# Shaping an antibody against a PWI splicing factor

The starting design is an antibody Fv whose heavy CDR-H2 loop meets an acidic patch on the target, while CDR-H3 and the light chain cover a largely hydrophobic helical surface. The target is splicing factor PWI from Botryosphaeriaceae, possibly a single domain of it. All structures and binding effects here are predictions, so experiments might show otherwise.

Target: MKLLKSTKFPPEFEEKVDTTKVQMDIMKKWIATKIQQILENDDDMVVDFVYNLLDGERYPDPKKLQIALGGFLHEDAPRFVKEFWSLCLSAQSNKDTLGVPRELLEMKKDEMKQDKVRRIHPV

Starting design: VH: EVQLVESGGDLVKPGGSLKLSCAASGFTFSNFRMSWVRQTPDKRLEWVATIRGRRGSTYYPDSVKGRFTISRDNAKNTLYLQMSSLKSEDSAMYYCARASDHSPVVEEYWGQGTLVTVSA VL: DIVMTQSPSSLTVTAGEKVTMSCTSSQSDELAQYLKAYLTWYQQKPGQPPKVLIYWGSKRASGVPDRFTGSGSGTDFTLTISSVQAEDLAVYYCQNQFGDSNTFGGGTKLELK

Computed backbone of the complex, before any changes:
């Protein structure tokens, strides 16, 4: 209670995200990459924690998400959640991307190229 | 095998300074978050500092912030704690600890400790 | 500002008995749902540093016998030893790292009679 009330949050946290308008599978991939970069390891237990907080939540609460991650991510938690939220808002408001944040379209293309080169998966 | 060996504990007067060292071996030192945790004479455990592996971000409780500085030398596999403005309540066994492979908020490996006594 | 309160402060039990000890957080109810992921139990035998037993409130660390069980939710957590062995004589600590907190409970000393 006190921690939630005493923390200043960016104004975009007041804007709702409807996760049915966002391709959350793409967002989950971004989450995993970002969390593992912040933690400087490949452990996915914190990633799974974030996934569990989001699963079943049509309208997630970014303030509570930031607070929930504070002990794992410290000063990176506000930056992570702000970036996550901005991407979700971009995705849901831009009909041209069909729920994909425009900022992530190039990352998706690059990732597909890298997977094609590294993994000789079905072609 | 993971090993952590603390050194540099001593008897110091209030207001004094002391630098602790922790020699690490058996793992890739630069990949791991490292912490100092102290145990006071009444057996209470208190976290005193944490430092991240490669980026070197540091975290402290208010009780030592501004007086203690955690640092690391990844080339020498050594963790340090510079203590200044020491008080009698800083008297404790100081443990060096490494984060778990499974969670960044779990102190999985601990040294045997080095004793710091602050007394007039 | 989060206090972790452990009870009882000490226990004397017979080998083979079930032992239960508690760890309670002062964290508010609204945020209590997140505490379990940050809750660690340690065992400290005389003359030794602490050893992790349970992390994430309920997951046993590698090599920890099945007789140790971490449970609980919200602000209330329990460590249970289903059948105490002589080697379990130690002080047990809980630790919370939620938010800006990083605090240990005061410990529960387990003695065998």
């Amino acid at each position: 209670m006190k921690l939630l009330k005493s923390t200043k949050f960016p104004p975009e946290f007041e804007e709702k995200v409807d996760t049915t308008k966002v391709q959350m599978d793409i967002m989950k991939k971004w989450i995993a990459t970002k969390i593992q970069q912040i933690l400087e390891n490949d452990d996915d237990m914190v990633v799974d924690f974030v996934y569990n907080l989001l699963d079943g939540e049509r309208y997630p609460d970014p303030k509570k998400l930031q607070i929930a991650l504070g002990g794992f991510l410290h000063e990176d938690a506000p930056r992570f959640v702000k970036e996550f939220w901005s991407l979700c808002l971009s995705a849901q408001s831009n009909k041209d991307t069909l729920g994909v944040p425009r900022e992530l379209l190039e990352m998706k293309k690059d990732e597909m190229k890298q997977d094609k080169v590294r993994r000789i998966h079905p072609v | 095998e993971v090993q952590l060996v603390e050194s540099g504990g001593d008897l110091v007067k209030p207001g004094g300074s002391l630098k602790l060292s922790c020699a690490a071996s058996g793992f890739t030192f630069s990949n791991f978050r490292m912490s100092w945790v102290r145990q006071t004479p009444d057996k209470r455990l208190e976290w005193v500092a944490t430092i991240r592996g490669r980026r070197g971000s540091t975290y402290y409780p208010d009780s030592v912030k501004g007086r203690f500085t955690i640092s690391r030398d990844n080339a020498k596999n050594t963790l340090y704690l510079q203590m200044s403005s020491l008080k009698s309540e800083d008297s404790a066994m100081y443990y060096c600890a490494r984060a778990s492979d499974h969670s960044p908020v779990v102190e999985e490996y601990w040294g045997q400790g080095t004793l710091v006594t602050v007394s007039a | 500002d989060i206090v972790m309160t452990q009870s009882p402060s000490s226990l004397t039990v017979t080998a083979g008995e079930k032992v239960t000890m508690s760890c309670t957080s002062s964290q508010s109810d609204e945020l209590a749902q997140y505490l379990k992921a940050y809750l660690t139990w340690y065992q400290q035998k005389p003359g030794q540093p602490p050893k992790v037993l349970i992390y994430w409130g309920s997951k046993r660390a590698s090599g920890v016998p099945d007789r140790f069980t971490g449970s609980g939710s919200g602000t209330d957590f329990t460590l249970t030893i289903s059948s105490v062995q002589a080697e379990d004589l130690a002080v047990y600590y809980c630790q919370n790292q939620f938010g800006d907190s990083n605090t240990f409970g005061g410990g529960t000393k387990l003695e065998l009679k």

Numbering is sequential along each chain. Antibody residues are marked heavy or light; unmarked residues are the target's.

## Step 1

What happens with heavy S103→P and light Y55→F? The serine grazes D43 and F72, and the tyrosine grazes M45.

The variant is a far poorer predicted binder than the start and cannot be placed reliably. Proline may distort CDR-H3, but either substitution could be responsible.

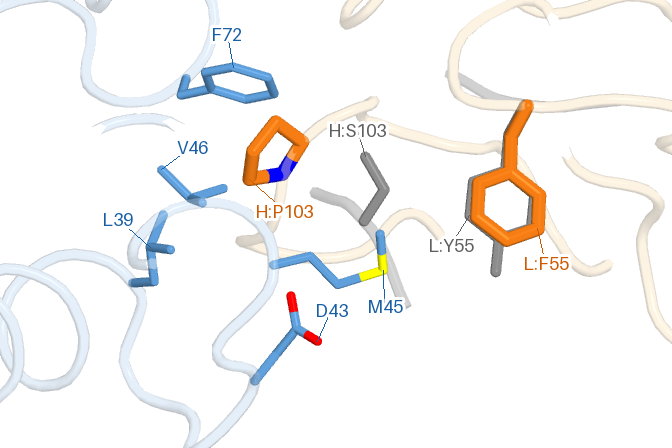
Heavy S103→P and light Y55→F overlaid on the starting pose near D43, M45 and F72, with old side chains gray, new ones orange and target residues blue. Each close-up shows one of several predicted models, with close polar atoms joined by dashes; the discussion ignores those that don't recur across predictions.

## Step 2

How do heavy R54→H and heavy R55→Q fare? Both arginines hydrogen-bond to E40 through their backbones, and the first also rests against it.

They give a poorer predicted binder. Histidine still meets E40, but glutamine only skims the surface and the bonds disappear. Losing positive charge beside acidic residues probably hurts.

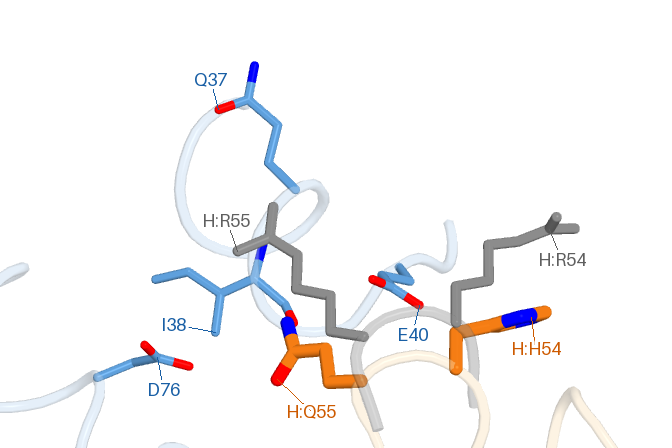
Heavy R54→H and R55→Q near E40 and D76.

## Step 3

What follows from light E30→D with light Q97→L? The glutamate lies against K64, while the glutamine hardly reaches G71.

The result is a much poorer predicted binder, with no dependable pose to explain why.

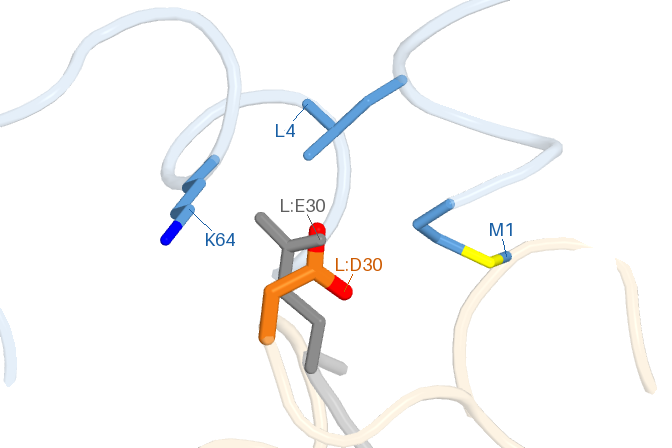
Light E30→D near M1, L4 and K64.

## Step 4

What about heavy R55→N with light Y38→M? The arginine's backbone bonds to E40. The tyrosine covers G71 and F72 and hydrogen-bonds to the backbone of A68 and F72.

This is a far poorer predicted binder, its placement uncertain. Methionine lacks tyrosine's ring and hydroxyl, a plausible cause, though the heavy substitution may contribute.

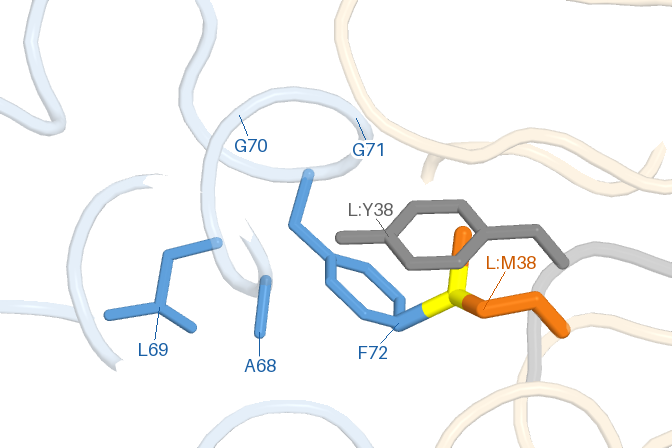
Light Y38→M near A68, G71 and F72.

## Step 5

What does light F98→H do where phenylalanine leans on I67?

It makes a much poorer predicted binder, without a trustworthy pose. A smaller, more polar ring probably suits the hydrophobic I67 less well.

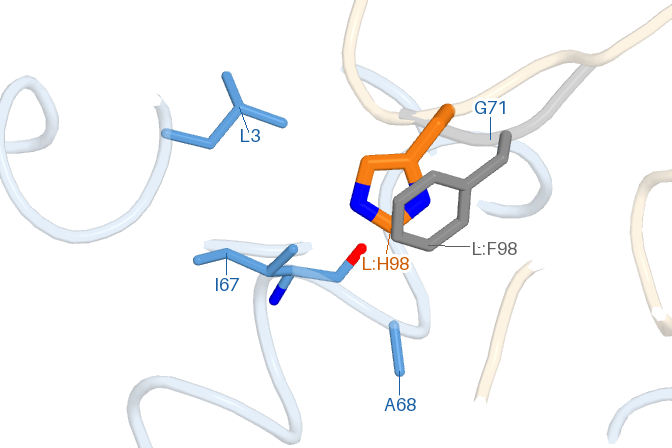
Light F98→H near L3 and I67.

## Step 6

How does light Y38→L work with light G99→L? The tyrosine engages A68, G71 and F72, while the glycine brushes G70 and G71.

A far poorer predicted binder results, with no clear placement. Leucine, like methionine, cannot supply the tyrosine's hydrogen bonds, although replacing glycine may also matter.

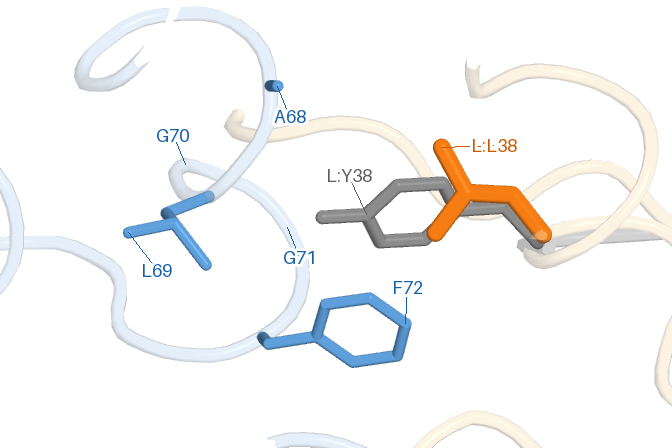
Light Y38→L overlaid on the starting pose near A68, G71 and F72.

## Step 7

What if light F98→V puts a small hydrophobic group where the ring meets I67?

The design is a much poorer predicted binder, and its pose is unresolved. Hydrophobicity alone seems insufficient; valine may lack the reach.

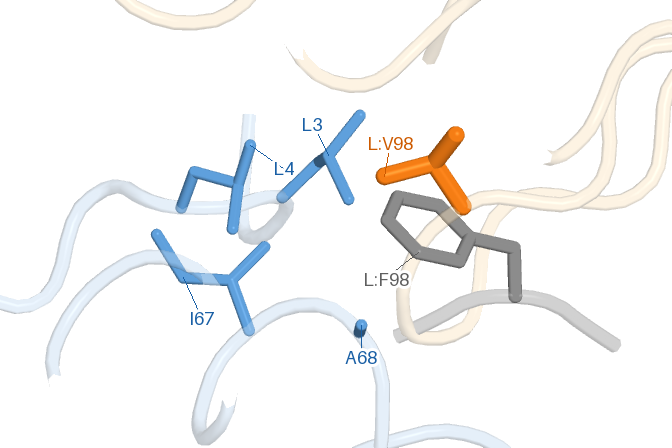
Light F98→V near L3, L4 and I67.

## Step 8

And if light F98→D brings a charge to that I67 contact?

This too is a far poorer predicted binder with no reliable pose. Together, histidine, valine and aspartate suggest that the position needs both bulk and a nonpolar surface.

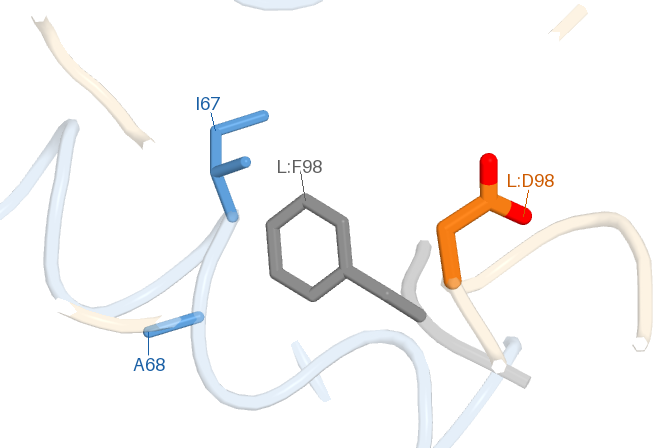
Light F98→D near I67 and A68.

## Step 9

What comes of heavy V105→T, where valine sits against F72?

The variant is a better predicted binder and replaces the start as the running best. Threonine, similar in shape, keeps the F72 contact, while light D29 now touches M1 and bonds to its backbone. The benefit may be indirect, through a shift in seating.

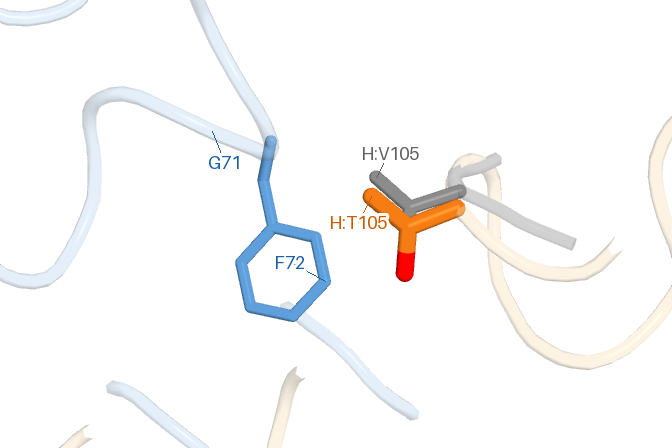
Heavy V105→T near G71 and F72.

## Step 10

What do heavy D101→R and light G99→Q bring? The aspartate has only glancing contact with D43, as does the glycine with G70 and G71.

They yield a better predicted binder, and both carry forward. Glutamine lies against L3 and I67 and hydrogen-bonds to the I67 backbone, arginine skims N41 and D43, and light Y55 settles onto M45. Fuller packing and relief of charge repulsion could each contribute.

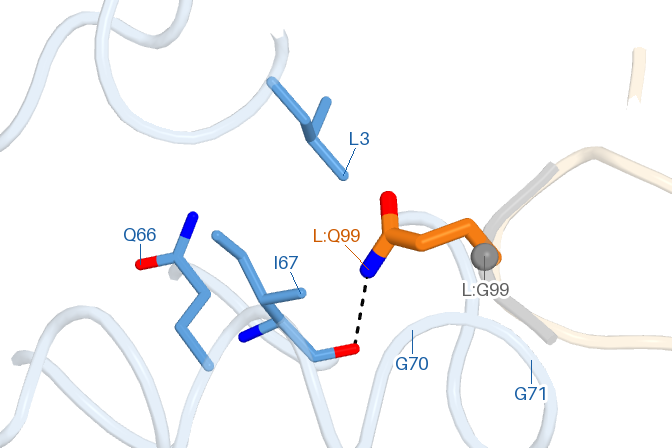
Light G99→Q near L3, I67 and G71.

## Step 11

How about heavy S103→F with light Q99→K? The serine grazes F72, and the glutamine holds L3 and I67.

Against the running best, this is a far poorer predicted binder. Phenylalanine reaches M45, which heavy H102 no longer contacts. Lysine keeps the packing but not the I67 hydrogen bond, and light Y38 loses its bonds to G71 and F72. The new contact apparently cannot offset these losses.

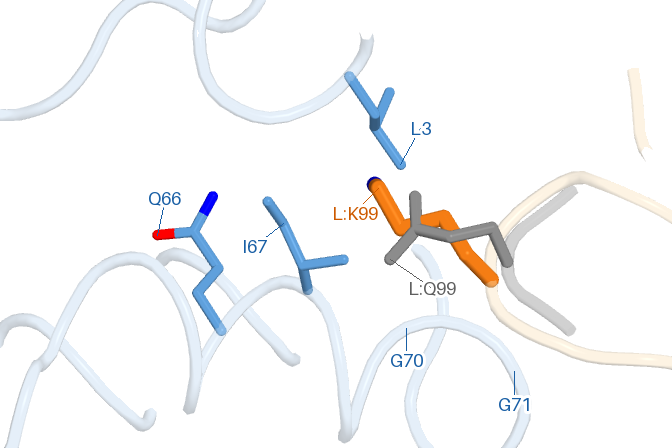
Light Q99→K near L3 and I67.

## Step 12

What is the effect of light L31→D, where leucine nestles against L3, L4 and I67?

It is about as good a predicted binder, so the running best stays. Aspartate contacts K2 and L3 and bonds to the L3 backbone. Nearby gains seem to balance losses, which include the salt bridge from light E30 to K64.

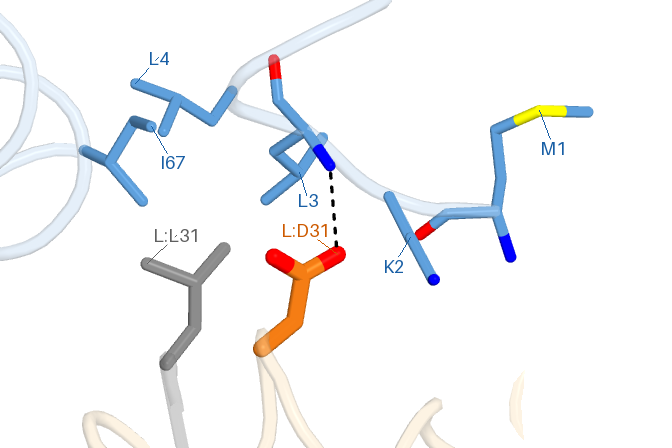
Light L31→D near K2, L3 and I67.

## Step 13

How does light L31→I compare at the same patch of L3, L4 and I67?

Isoleucine makes a much poorer predicted binder. It only brushes M1 and I67, and the K64 salt bridge goes. Since aspartate is tolerated without that bridge, holding L3 may matter more here than hydrophobicity.

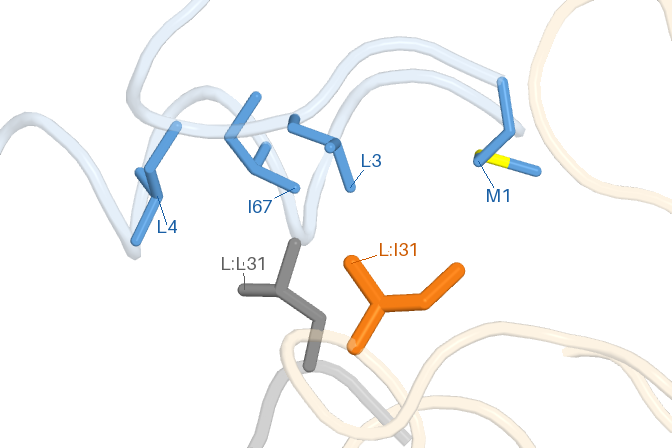
Light L31→I near M1, L3 and I67.

## Step 14

What happens with heavy R52→I? The arginine hydrogen-bonds to the I38 backbone and forms a salt bridge with D76.

The outcome is a far poorer predicted binder. Isoleucine rests on H74 instead, and CDR-H3 loses packing against M45 and V46. New polar contacts elsewhere apparently cannot replace the arginine's.

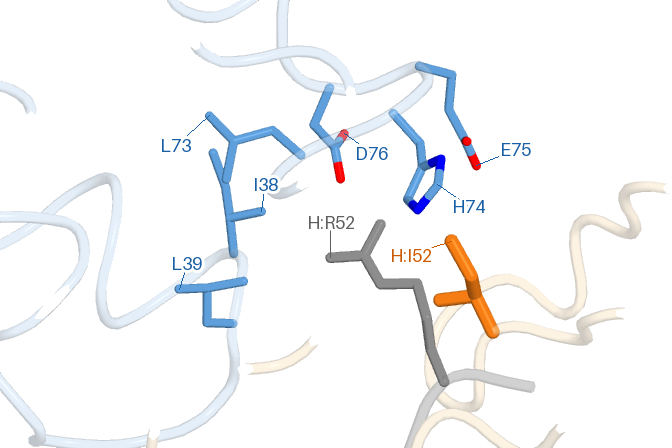
Heavy R52→I near I38, H74 and D76.

## Step 15

Where do heavy G53→Q and light E30→D lead? In the running best, the glycine scarcely meets E40, and the glutamate lies against K64 in a salt bridge.

This better predicted binder becomes the running best. Glutamine presses against E40 and bonds to the backbone of L39 and E40, while aspartate keeps the bridge. The added bonds may explain the gain, though neither substitution is tested alone. Tolerance of light D30 here casts suspicion on light Q97→L in step 3.

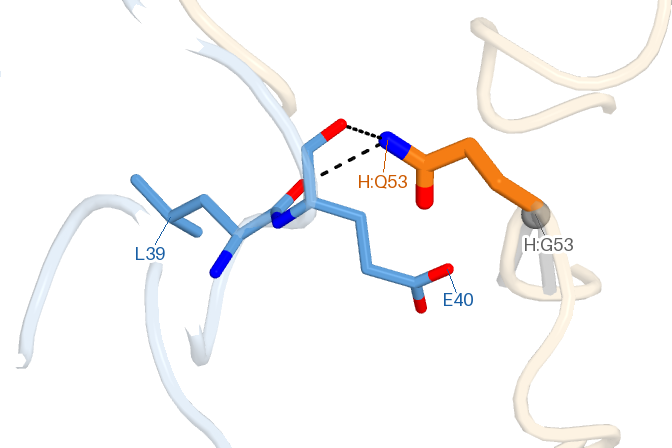
Heavy G53→Q near L39 and E40.

## Step 16

What does heavy H102→R change? The histidine hydrogen-bonds to D43 and lies against D43 and M45.

The variant is a comparable predicted binder and is not kept. Arginine retains only M45; its charge near acidic residues may make up for the lost bond.

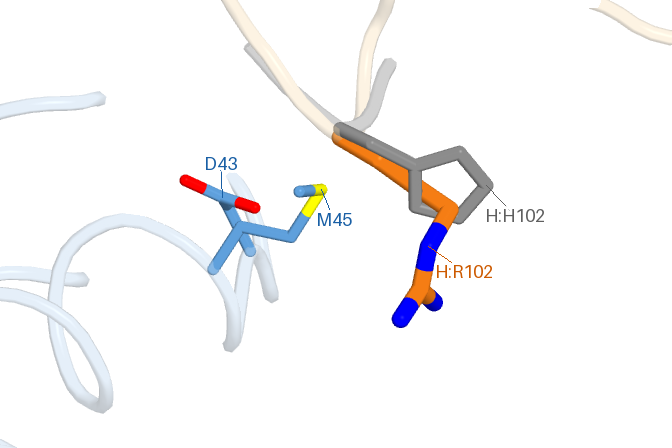
Heavy H102→R near D43 and M45.

## Step 17

How do heavy R55→Y and light Q99→W turn out? The arginine touches E40 and pairs with D76, though close to the like-charged R79. The glutamine contacts L3 and bonds to the I67 backbone.

Together they make a poorer predicted binder. Tyrosine merely grazes E40, while tryptophan covers L3, I67 and G70 and bonds backbone to backbone with G71. The lost salt bridge and I67 bond may outweigh the extra packing.

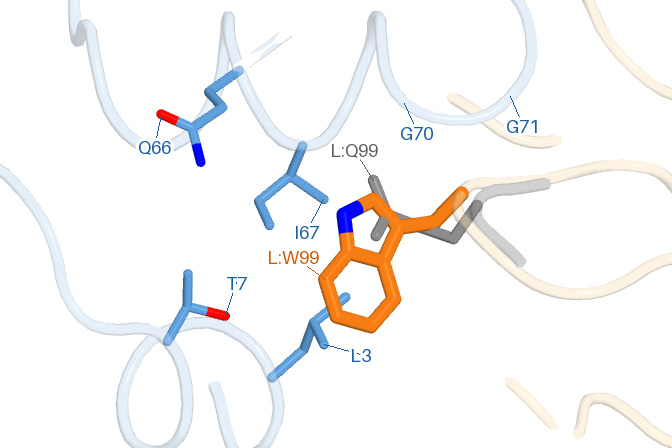
Light Q99→W near L3, I67, G70 and G71.

## The final design

The overall best comes from step 15 and carries heavy G53→Q, D101→R and V105→T with light E30→D and G99→Q. It is a far better predicted binder than the start, with a confidently modelled interface.

Final design: VH: EVQLVESGGDLVKPGGSLKLSCAASGFTFSNFRMSWVRQTPDKRLEWVATIRQRRGSTYYPDSVKGRFTISRDNAKNTLYLQMSSLKSEDSAMYYCARASRHSPTVEEYWGQGTLVTVSA VL: DIVMTQSPSSLTVTAGEKVTMSCTSSQSDDLAQYLKAYLTWYQQKPGQPPKVLIYWGSKRASGVPDRFTGSGSGTDFTLTISSVQAEDLAVYYCQNQFQDSNTFGGGTKLELK

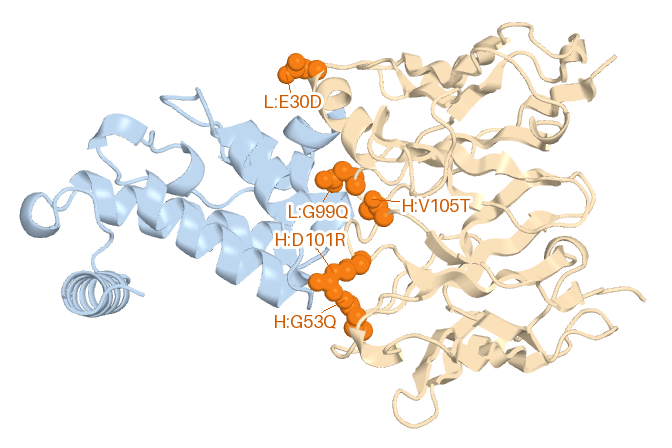
The final complex, with the target pale blue, the antibody pale orange and substituted side chains as orange spheres.

## What does this target want from a binder?

At the acidic patch, the predictions favor positive charges and hydrogen-bond donors: heavy R52 and heavy R55 at D76, heavy Q53 and heavy R54 at E40, and heavy R101 at D42.

On the helical surface they favor aromatic rings, with light Y38 on G71 and F72 and light F98 on I67. Light W56, never varied, covers M45, V46, F49 and F72. Compact heavy T105 suits F72, and side chains that bond to exposed target backbone, like light Y38 and light Q99, appear valuable.

The predictions argue against smaller or polar replacements for light F98, and against isoleucine in place of heavy R52 or light L31. Less certainly, because the substitutions come in pairs, they discourage aliphatic replacements for light Y38, proline or phenylalanine for heavy S103, leucine for light Q97, and loss of the other CDR-H2 arginines.